Q: The target is the UPF0235 protein SAMN02745702_02688 from Desulfovibrionaceae, or possibly one domain of it: MPLPEYAKQHDSEHWTLDVWVQPGAKKSQVEGLHDGCLKIRLMAPAVENKANKALVAFIAKELSLKKNKVQIFRGEKNRRKTVMVEAGAEPSWPV

The starting binder is a nanobody of 113 residues: QVQLQESGGGLVQPGGSLRLSCAASGTTLKDSFLGWYRQAPGKERELVASISDGSSTSYAESVEGRFTISRDNVKNTLYLQMNSLKPEDTAMYYCRDFDRDSWGQGTQVTVSS

Predicted starting complex, target first:
Amino acid sequence: MPLPEYAKQHDSEHWTLDVWVQPGAKKSQVEGLHDGCLKIRLMAPAVENKANKALVAFIAKELSLKKNKVQIFRGEKNRRKTVMVEAGAEPSWPV
Amino acid sequence: QVQLQESGGGLVQPGGSLRLSCAASGTTLKDSFLGWYRQAPGKERELVASISDGSSTSYAESVEGRFTISRDNVKNTLYLQMNSLKPEDTAMYYCRDFDRDSWGQGTQVTVSS
Repeated sequence: MPLPEYAKQHDSEHWTLDVWVQPGAKKSQVEGLHDGCLKIRLMAPAVENKANKALVAFIAKELSLKKNKVQIFRGEKNRRKTVMVEAGAEPSWPV
Repeated sequence: QVQLQESGGGLVQPGGSLRLSCAASGTTLKDSFLGWYRQAPGKERELVASISDGSSTSYAESVEGRFTISRDNVKNTLYLQMNSLKPEDTAMYYCRDFDRDSWGQGTQVTVSS
């Protein structure tokens, strides 16, 4: 199965997603693609720590994973972030 | 030319400790996403610890609370402190730079009574 442009598999249990995060939204939702990244609007203030926590929680819910299986590993200070997920099988990608 | 060199492996008794090092040359580890993998005989490599460009850390469930990943940007070196070692931790340990898709050669850790 081809992976979406924003996803890469690193081993049998780990994938990364490149995401573009827009905080301050009324609802958290996937909004398609932006510059090869998965675009996500977050219902969280534009404060790095709170937005990052909201992003982790949102991705965990979208992929049906526990929060401790989701981690931001690049771009904590940027709207463009890379998120690693641990899963027993390939996640169901939102777009 | 990027090179990653692991060291610090060895034979240790259960309950013991080891500190693994991964020295980088030809690149800097600052602001990189880095990890430690291990591979036991007959098994796939598994990620055991990772550290983000912002120094946030994550651990596999099997090693959480016992292993600590860290980075020294001055020495350009990634570390894995392994405490309370168990026989199931026996494996070849590899460092990886995810940004450059680079691997080290590995260092053997053997935990045996």

What does the site look like?

A: It lies mostly on strands. The target offers K8, H10, D11, H14 and T16 in one stretch, Q71, I72, F73 and R74 in another, and T82 and M84 further along, with G75 in a loop. That mixes charged, polar and hydrophobic side chains. The starting nanobody has no reliable modelled position on the target. Every structure and outcome here is computed rather than measured.

Q: Suppose the binder carried F33->D in CDR1 and F98->H in CDR3. Would it be predicted to bind more poorly?

A: Yes, more poorly, so the starting design remains the parent sequence, the best so far on which each mutant is built. Both substitutions trade a hydrophobic ring for something more polar, but neither design is placed reliably, so contacts cannot explain the drop.

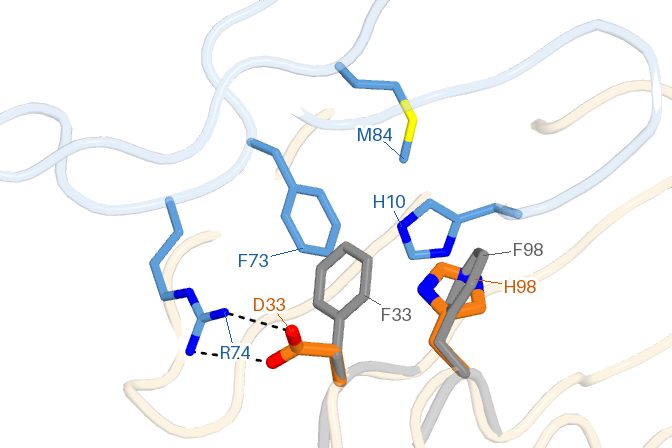
F33->D and F98->H near target H10, F73, R74 and M84, with the old binder laid onto the new pose; close-ups show old side chains in gray, new ones in orange and target residues in blue. Dashes in these pictures mark polar contacts in a single prediction; the description keeps to bonds found in a majority of the models.

Q: How would S56->P in CDR2 and F98->L in CDR3 change modelled engagement with the target?

A: They strengthen it, and a credible pose appears. Binder P56 rests against target E76, while binder L98 lies against target H10 and hydrogen-bonds through its backbone to target K8. Proline may stiffen CDR2, and leucine may fit better than a rigid ring, though their effects cannot be separated. Both enter the parent sequence.

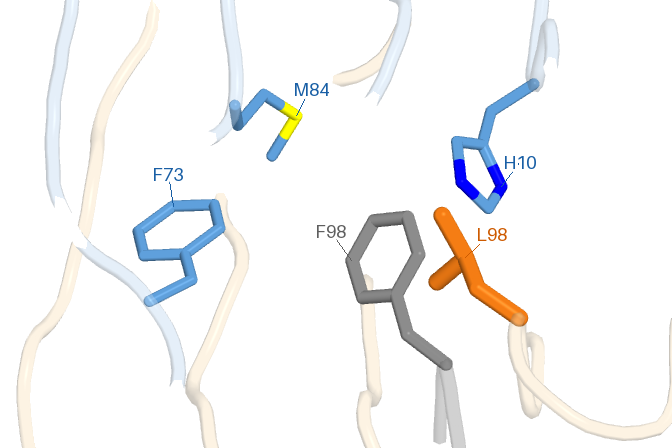
F98->L beside target H10, F73 and M84.

Q: Is predicted binding gained or reduced with F33->V in CDR1?

A: Greatly reduced, and the pose becomes uncertain. In the parent sequence, F33 touches target T16, F73 and M84. Valine is still hydrophobic, but it is probably too short to reach across that patch. F33 stays.

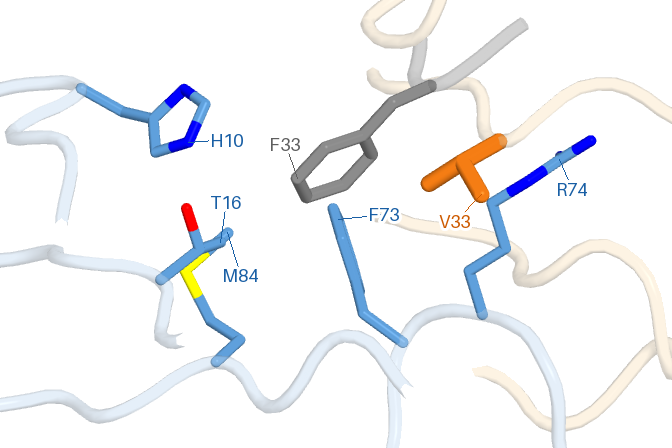
F33->V among target H10, T16, F73, R74 and M84.

Q: Suppose S52->P in CDR2 and L98->G in CDR3 were present. Would a poorer binder be expected?

A: Yes, a far poorer one, with no dependable pose. Binder S52 sits against target F73 and hydrogen-bonds to its backbone, and proline has no hydroxyl for such a bond. Glycine removes the leucine side chain that meets target H10 and may loosen CDR3. Either could be responsible, and neither is kept.

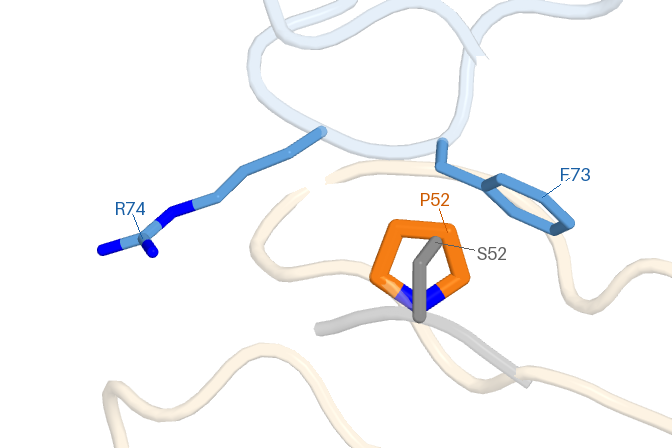
S52->P beside target F73 and R74.

Q: How would D53->Y in CDR2 and R96->P in CDR3 change predicted engagement?

A: They weaken it sharply and are dropped. Binder D53 forms a salt bridge with target R74, which neutral tyrosine cannot reproduce. Binder R96 hydrogen-bonds to the backbone of target H10, and proline has no donor to offer. Both losses are plausible causes, although the mutant cannot be placed with confidence.

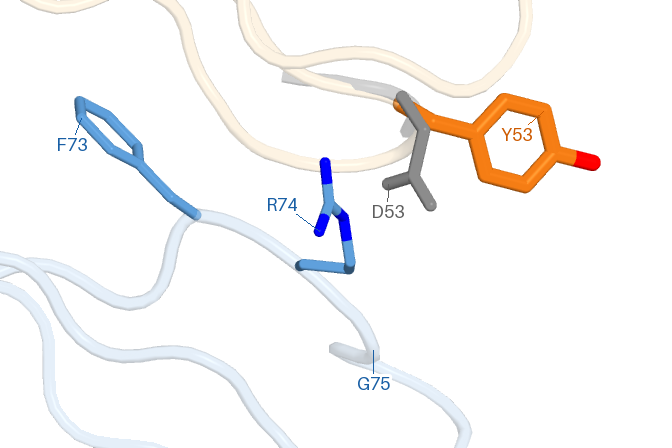
D53->Y near target F73, R74 and G75, with the mutant laid onto the earlier design's pose.

Q: Is computed binding gained or reduced with D31->N in CDR1 and S50->Q in CDR2?

A: Much reduced, leaving no trustworthy pose, so the parent sequence stands. Binder D31 only grazes target R74, though removing its negative charge could lessen their attraction. Binder S50 lies against target F73, where the longer glutamine may not have room.

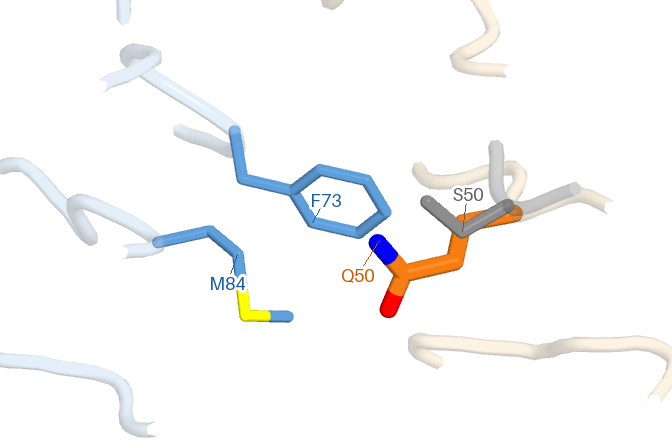
S50->Q beside target F73 and M84.

Q: Suppose D99->G alone were present in CDR3. Would the modelled binder be poorer?

A: Yes, far poorer, and its placement becomes unreliable. Binder D99 makes a salt bridge with target R74. Glycine removes the carboxylate and frees the backbone, so the likely cost is the lost charge pair, perhaps along with a floppier loop. D99 is retained.

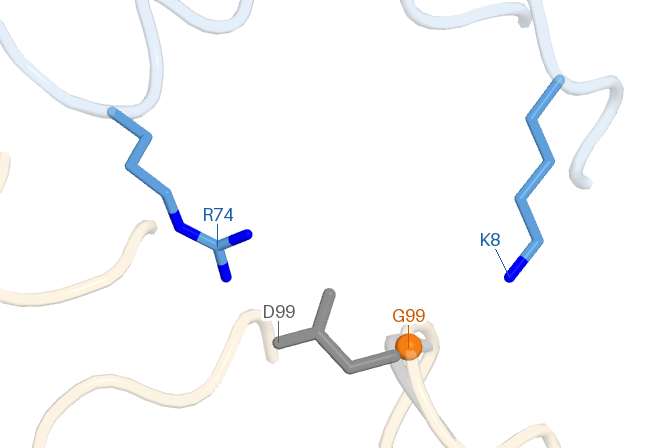
D99->G near target K8 and R74, with the mutant laid onto the earlier design's pose.

Q: What would S50->R in CDR2 and L98->H in CDR3 do to predicted engagement?

A: They weaken it greatly, and no clear pose remains. Arginine puts a long, charged side chain where a small serine meets target F73. Histidine puts a polar ring where leucine meets target H10. Crowding and poorer hydrophobic contact are reasonable guesses, and both substitutions are discarded.

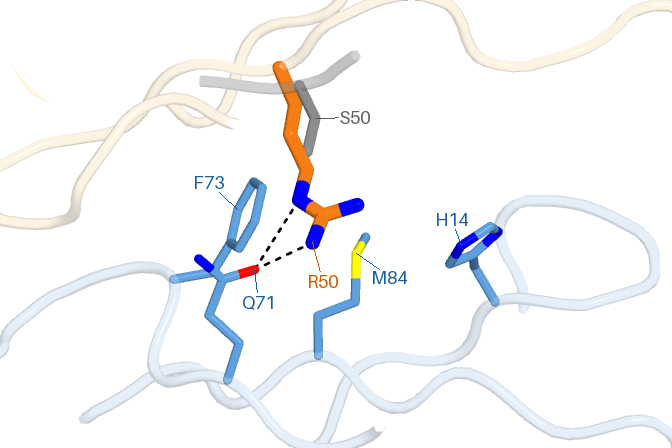
S50->R among target H14, Q71, F73 and M84.

Q: Is binding expected to be gained or reduced with S52->V and P56->W, both in CDR2?

A: Reduced, so the parent sequence is unchanged. Valine lacks the hydroxyl that binder S52 offers the backbone of target F73. Tryptophan replaces the compact proline beside target E76 with a bulky ring and lifts its backbone constraint. The mutant's pose is too uncertain to show which matters.

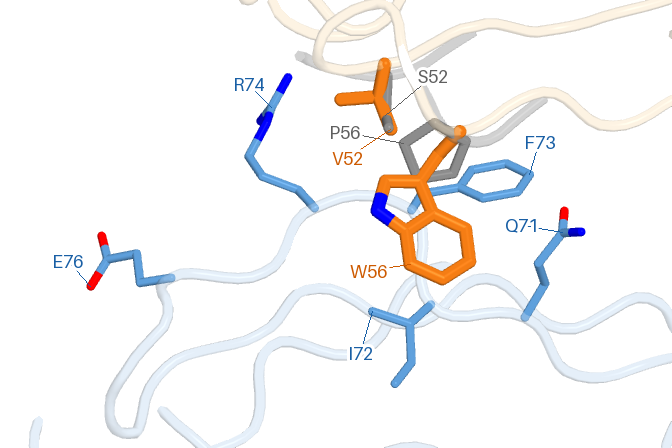
P56->W and S52->V near target Q71, I72, F73, R74 and E76.

Q: Suppose the binder had P56->I in CDR2 and L98->Q in CDR3. Would its predicted binding be poorer?

A: Yes, much poorer, without a settled pose. Isoleucine keeps a nonpolar side chain at the position that meets target E76, but gives up proline's rigidity. Glutamine makes the position facing target H10 polar. Loop shape, packing or both may suffer, and P56 and L98 stay.

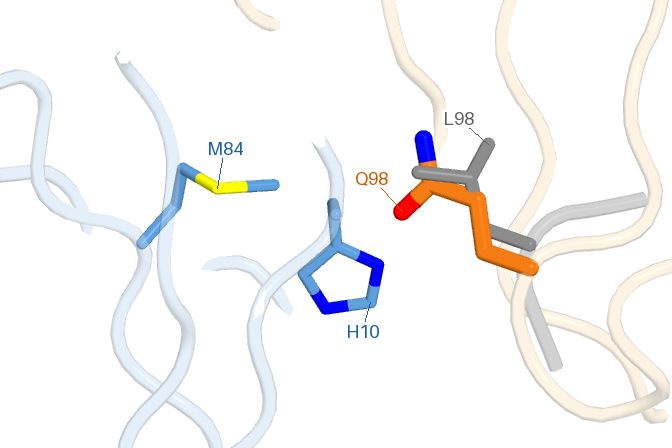
L98->Q beside target H10 and M84.

Q: How would F33->R in CDR1 and S52->Y in CDR2 change computed engagement?

A: They weaken it severely and are rejected. Arginine brings a charge to the position that contacts target T16, F73 and M84, a largely nonpolar patch. Tyrosine is far larger than the serine tucked against target F73. With no reliable pose, a charge mismatch and a clash remain inferences.

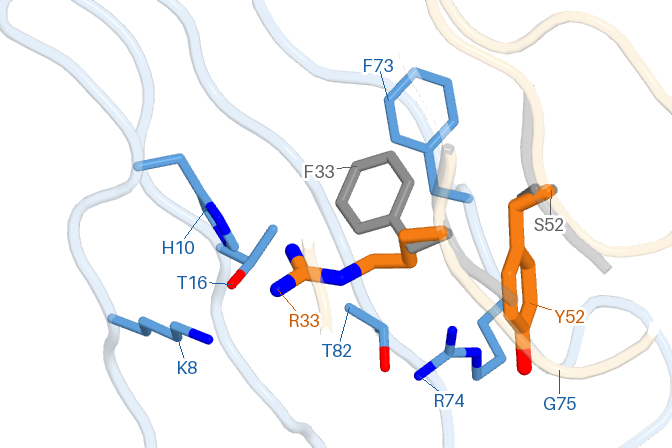
F33->R and S52->Y near target K8, H10, T16, F73, R74, G75 and T82, with the mutant laid onto the earlier design's pose.

Q: Is modelled binding gained or reduced with S32->H in CDR1 and D53->Y in CDR2?

A: Heavily reduced, with the pose in doubt, so neither is carried forward. Binder S32 only brushes target R74, and histidine adds bulk there. Tyrosine again removes the charge that pairs binder D53 with target R74. That casts suspicion on D53->Y, but neither mutant containing it isolates it.

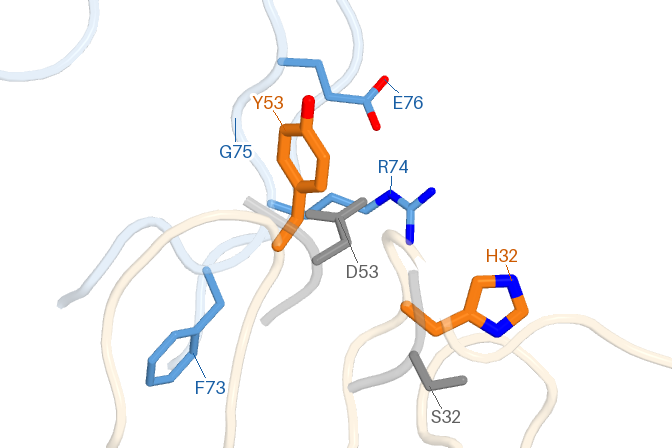
D53->Y and S32->H near target F73, R74, G75 and E76.

Q: Suppose F33->N in CDR1 came with S52->G in CDR2. Would the prediction be a poorer binder?

A: Yes, a much poorer one that cannot be positioned reliably. The small, polar asparagine probably cannot replace the phenyl ring against target T16, F73 and M84. Glycine gives up the serine hydrogen bond to the backbone of target F73. The parent sequence stays as it is.

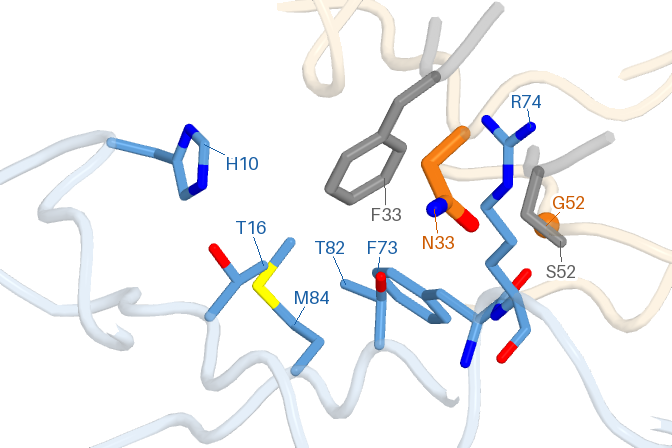
F33->N and S52->G among target H10, T16, F73, R74, T82 and M84.

Q: How would S32->T in CDR1 together with S52->G in CDR2 change predicted engagement?

A: They strengthen it greatly, and this mutant becomes the parent sequence. The substituted residues do little directly: T32 skims target R74 as serine does, and G52 loses the hydrogen bond and hardly reaches target F73.

The gains appear nearby. Binder D53 forms a backbone-to-backbone hydrogen bond with target F73, binder P56 now lies against that same residue, and the backbone of binder D31 hydrogen-bonds to target R74. Glycine may let CDR2 settle closer to the target strand, though threonine could contribute too. This also suggests that F33->N is the main liability in the previous mutant.

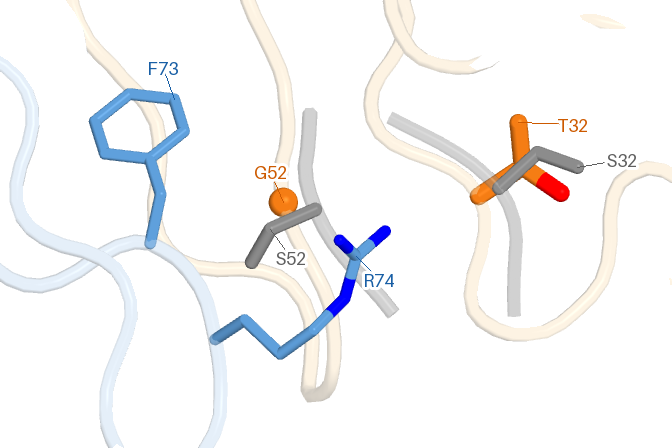
S52->G and S32->T beside target F73 and R74.

Q: Is predicted binding gained or reduced with the reversions G52->S in CDR2 and L98->F in CDR3?

A: Greatly reduced, so G52 and L98 remain. Serine restores fuller contact with target F73, and phenylalanine touches target M84 as well as H10. Binder E44 even gains a hydrogen bond to target S12. However, backbone hydrogen bonds disappear between binder position 98 and target K8, binder D53 and target F73, and binder T57 and target Q71. Added side-chain contact apparently does not make up for poorer backbone alignment.

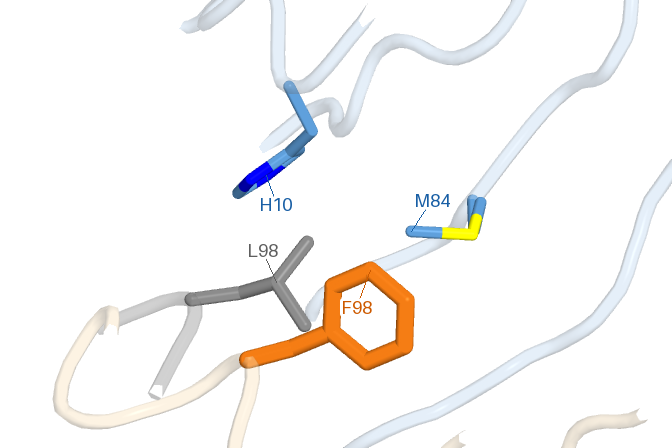
L98->F beside target H10 and M84.

Q: Suppose F33->I were present in CDR1. Would this be a poorer binder in the predictions?

A: No, a far better one, and I33 joins the parent sequence. Phenylalanine here contacts target H10, T16, F73 and M84, whereas isoleucine contacts target F73, R74 and T82. In CDR3, binder R96 gains packing against target H10, and the backbone of binder D99 hydrogen-bonds to target K8. Removing the ring may make room for CDR3 to approach. The similar valine fares badly, but it is shorter and sits in an earlier parent sequence, so either reach or context could explain the difference.

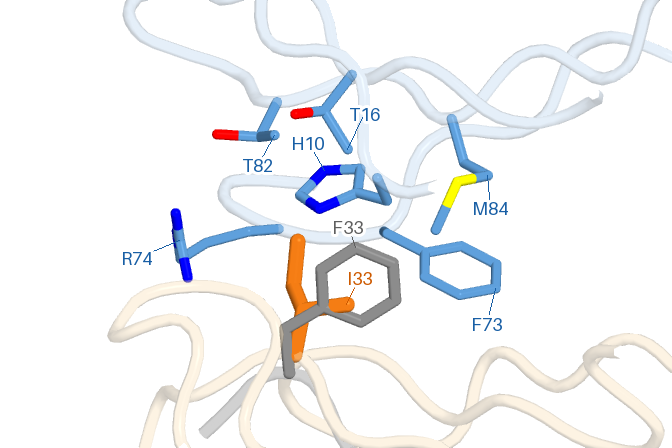
F33->I among target H10, T16, F73, R74, T82 and M84.

Q: How would D99->N and D101->S, both in CDR3, change modelled engagement?

A: They weaken it greatly and are not kept. Binder N99 only grazes target K8 and R74, losing the backbone hydrogen bond to the first and the salt bridge to the second. Binder position 101 has marginal contact with target K8 either way. Binder R96 also stops packing against target H10, while binder D53 gains a hydrogen bond to the backbone of target G75. Taken with D99->G, this points to the charge at position 99, although losing the charge at 101 may add to the cost.

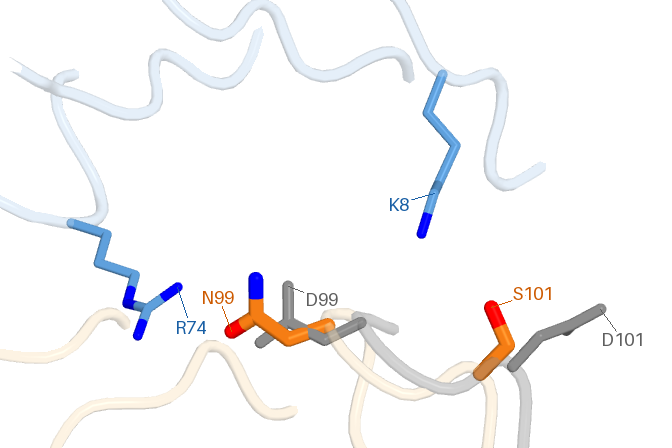
D99->N and D101->S beside target K8 and R74.

Q: Which design comes out best overall?

A: The one carrying S32->T, F33->I, S52->G, S56->P and F98->L. It is predicted to bind far better than the start, with a confidently modelled interface: QVQLQESGGGLVQPGGSLRLSCAASGTTLKDTILGWYRQAPGKERELVASIGDGSPTSYAESVEGRFTISRDNVKNTLYLQMNSLKPEDTAMYYCRDLDRDSWGQGTQVTVSS

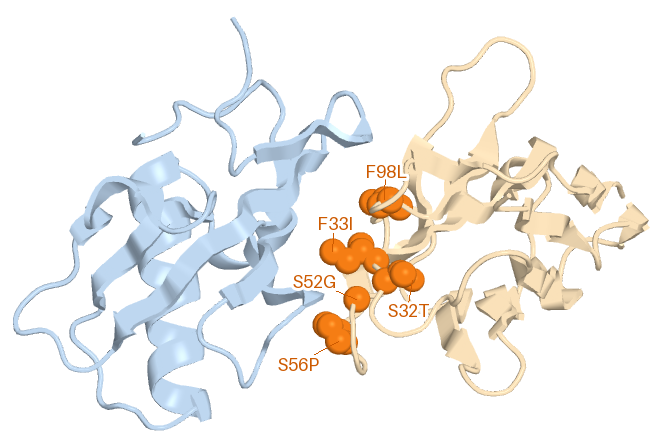
The whole final complex, with the target in pale blue, the binder in pale orange and side chains that differ from the start as orange spheres.

Q: What does this target want from a binder?

A: The predictions favor compact side chains around target F73, supplied by binder I33, S50, P56 and S58. Isoleucine is the preferred hydrophobic residue at binder position 33, at least alongside G52 and T32. That pair accompanies a close approach of CDR2, where the backbones of binder D53 and T57 hydrogen-bond to target F73 and Q71.

They also favor acidic residues near target R74. Binder D99 provides the salt bridge and has the clearest support, while binder D53 lies against the arginine and D31 bonds to it through the backbone. On the other stretch, binder R96 and L98 meet target H10, and the backbones of L98 and D99 bond to target K8. In the binder's framework, Y37 hydrogen-bonds to target D11 and L47 touches target H14, though no substitution tests either.

The predictions disfavor removing the acid at binder position 99 and, in the context tried, shortening position 33 to valine. With less certainty, because the substitutions come in pairs, they also disfavor polar or charged residues at 33, larger side chains at 50 or 52, tyrosine at 53, proline at 96, and replacing P56 or L98.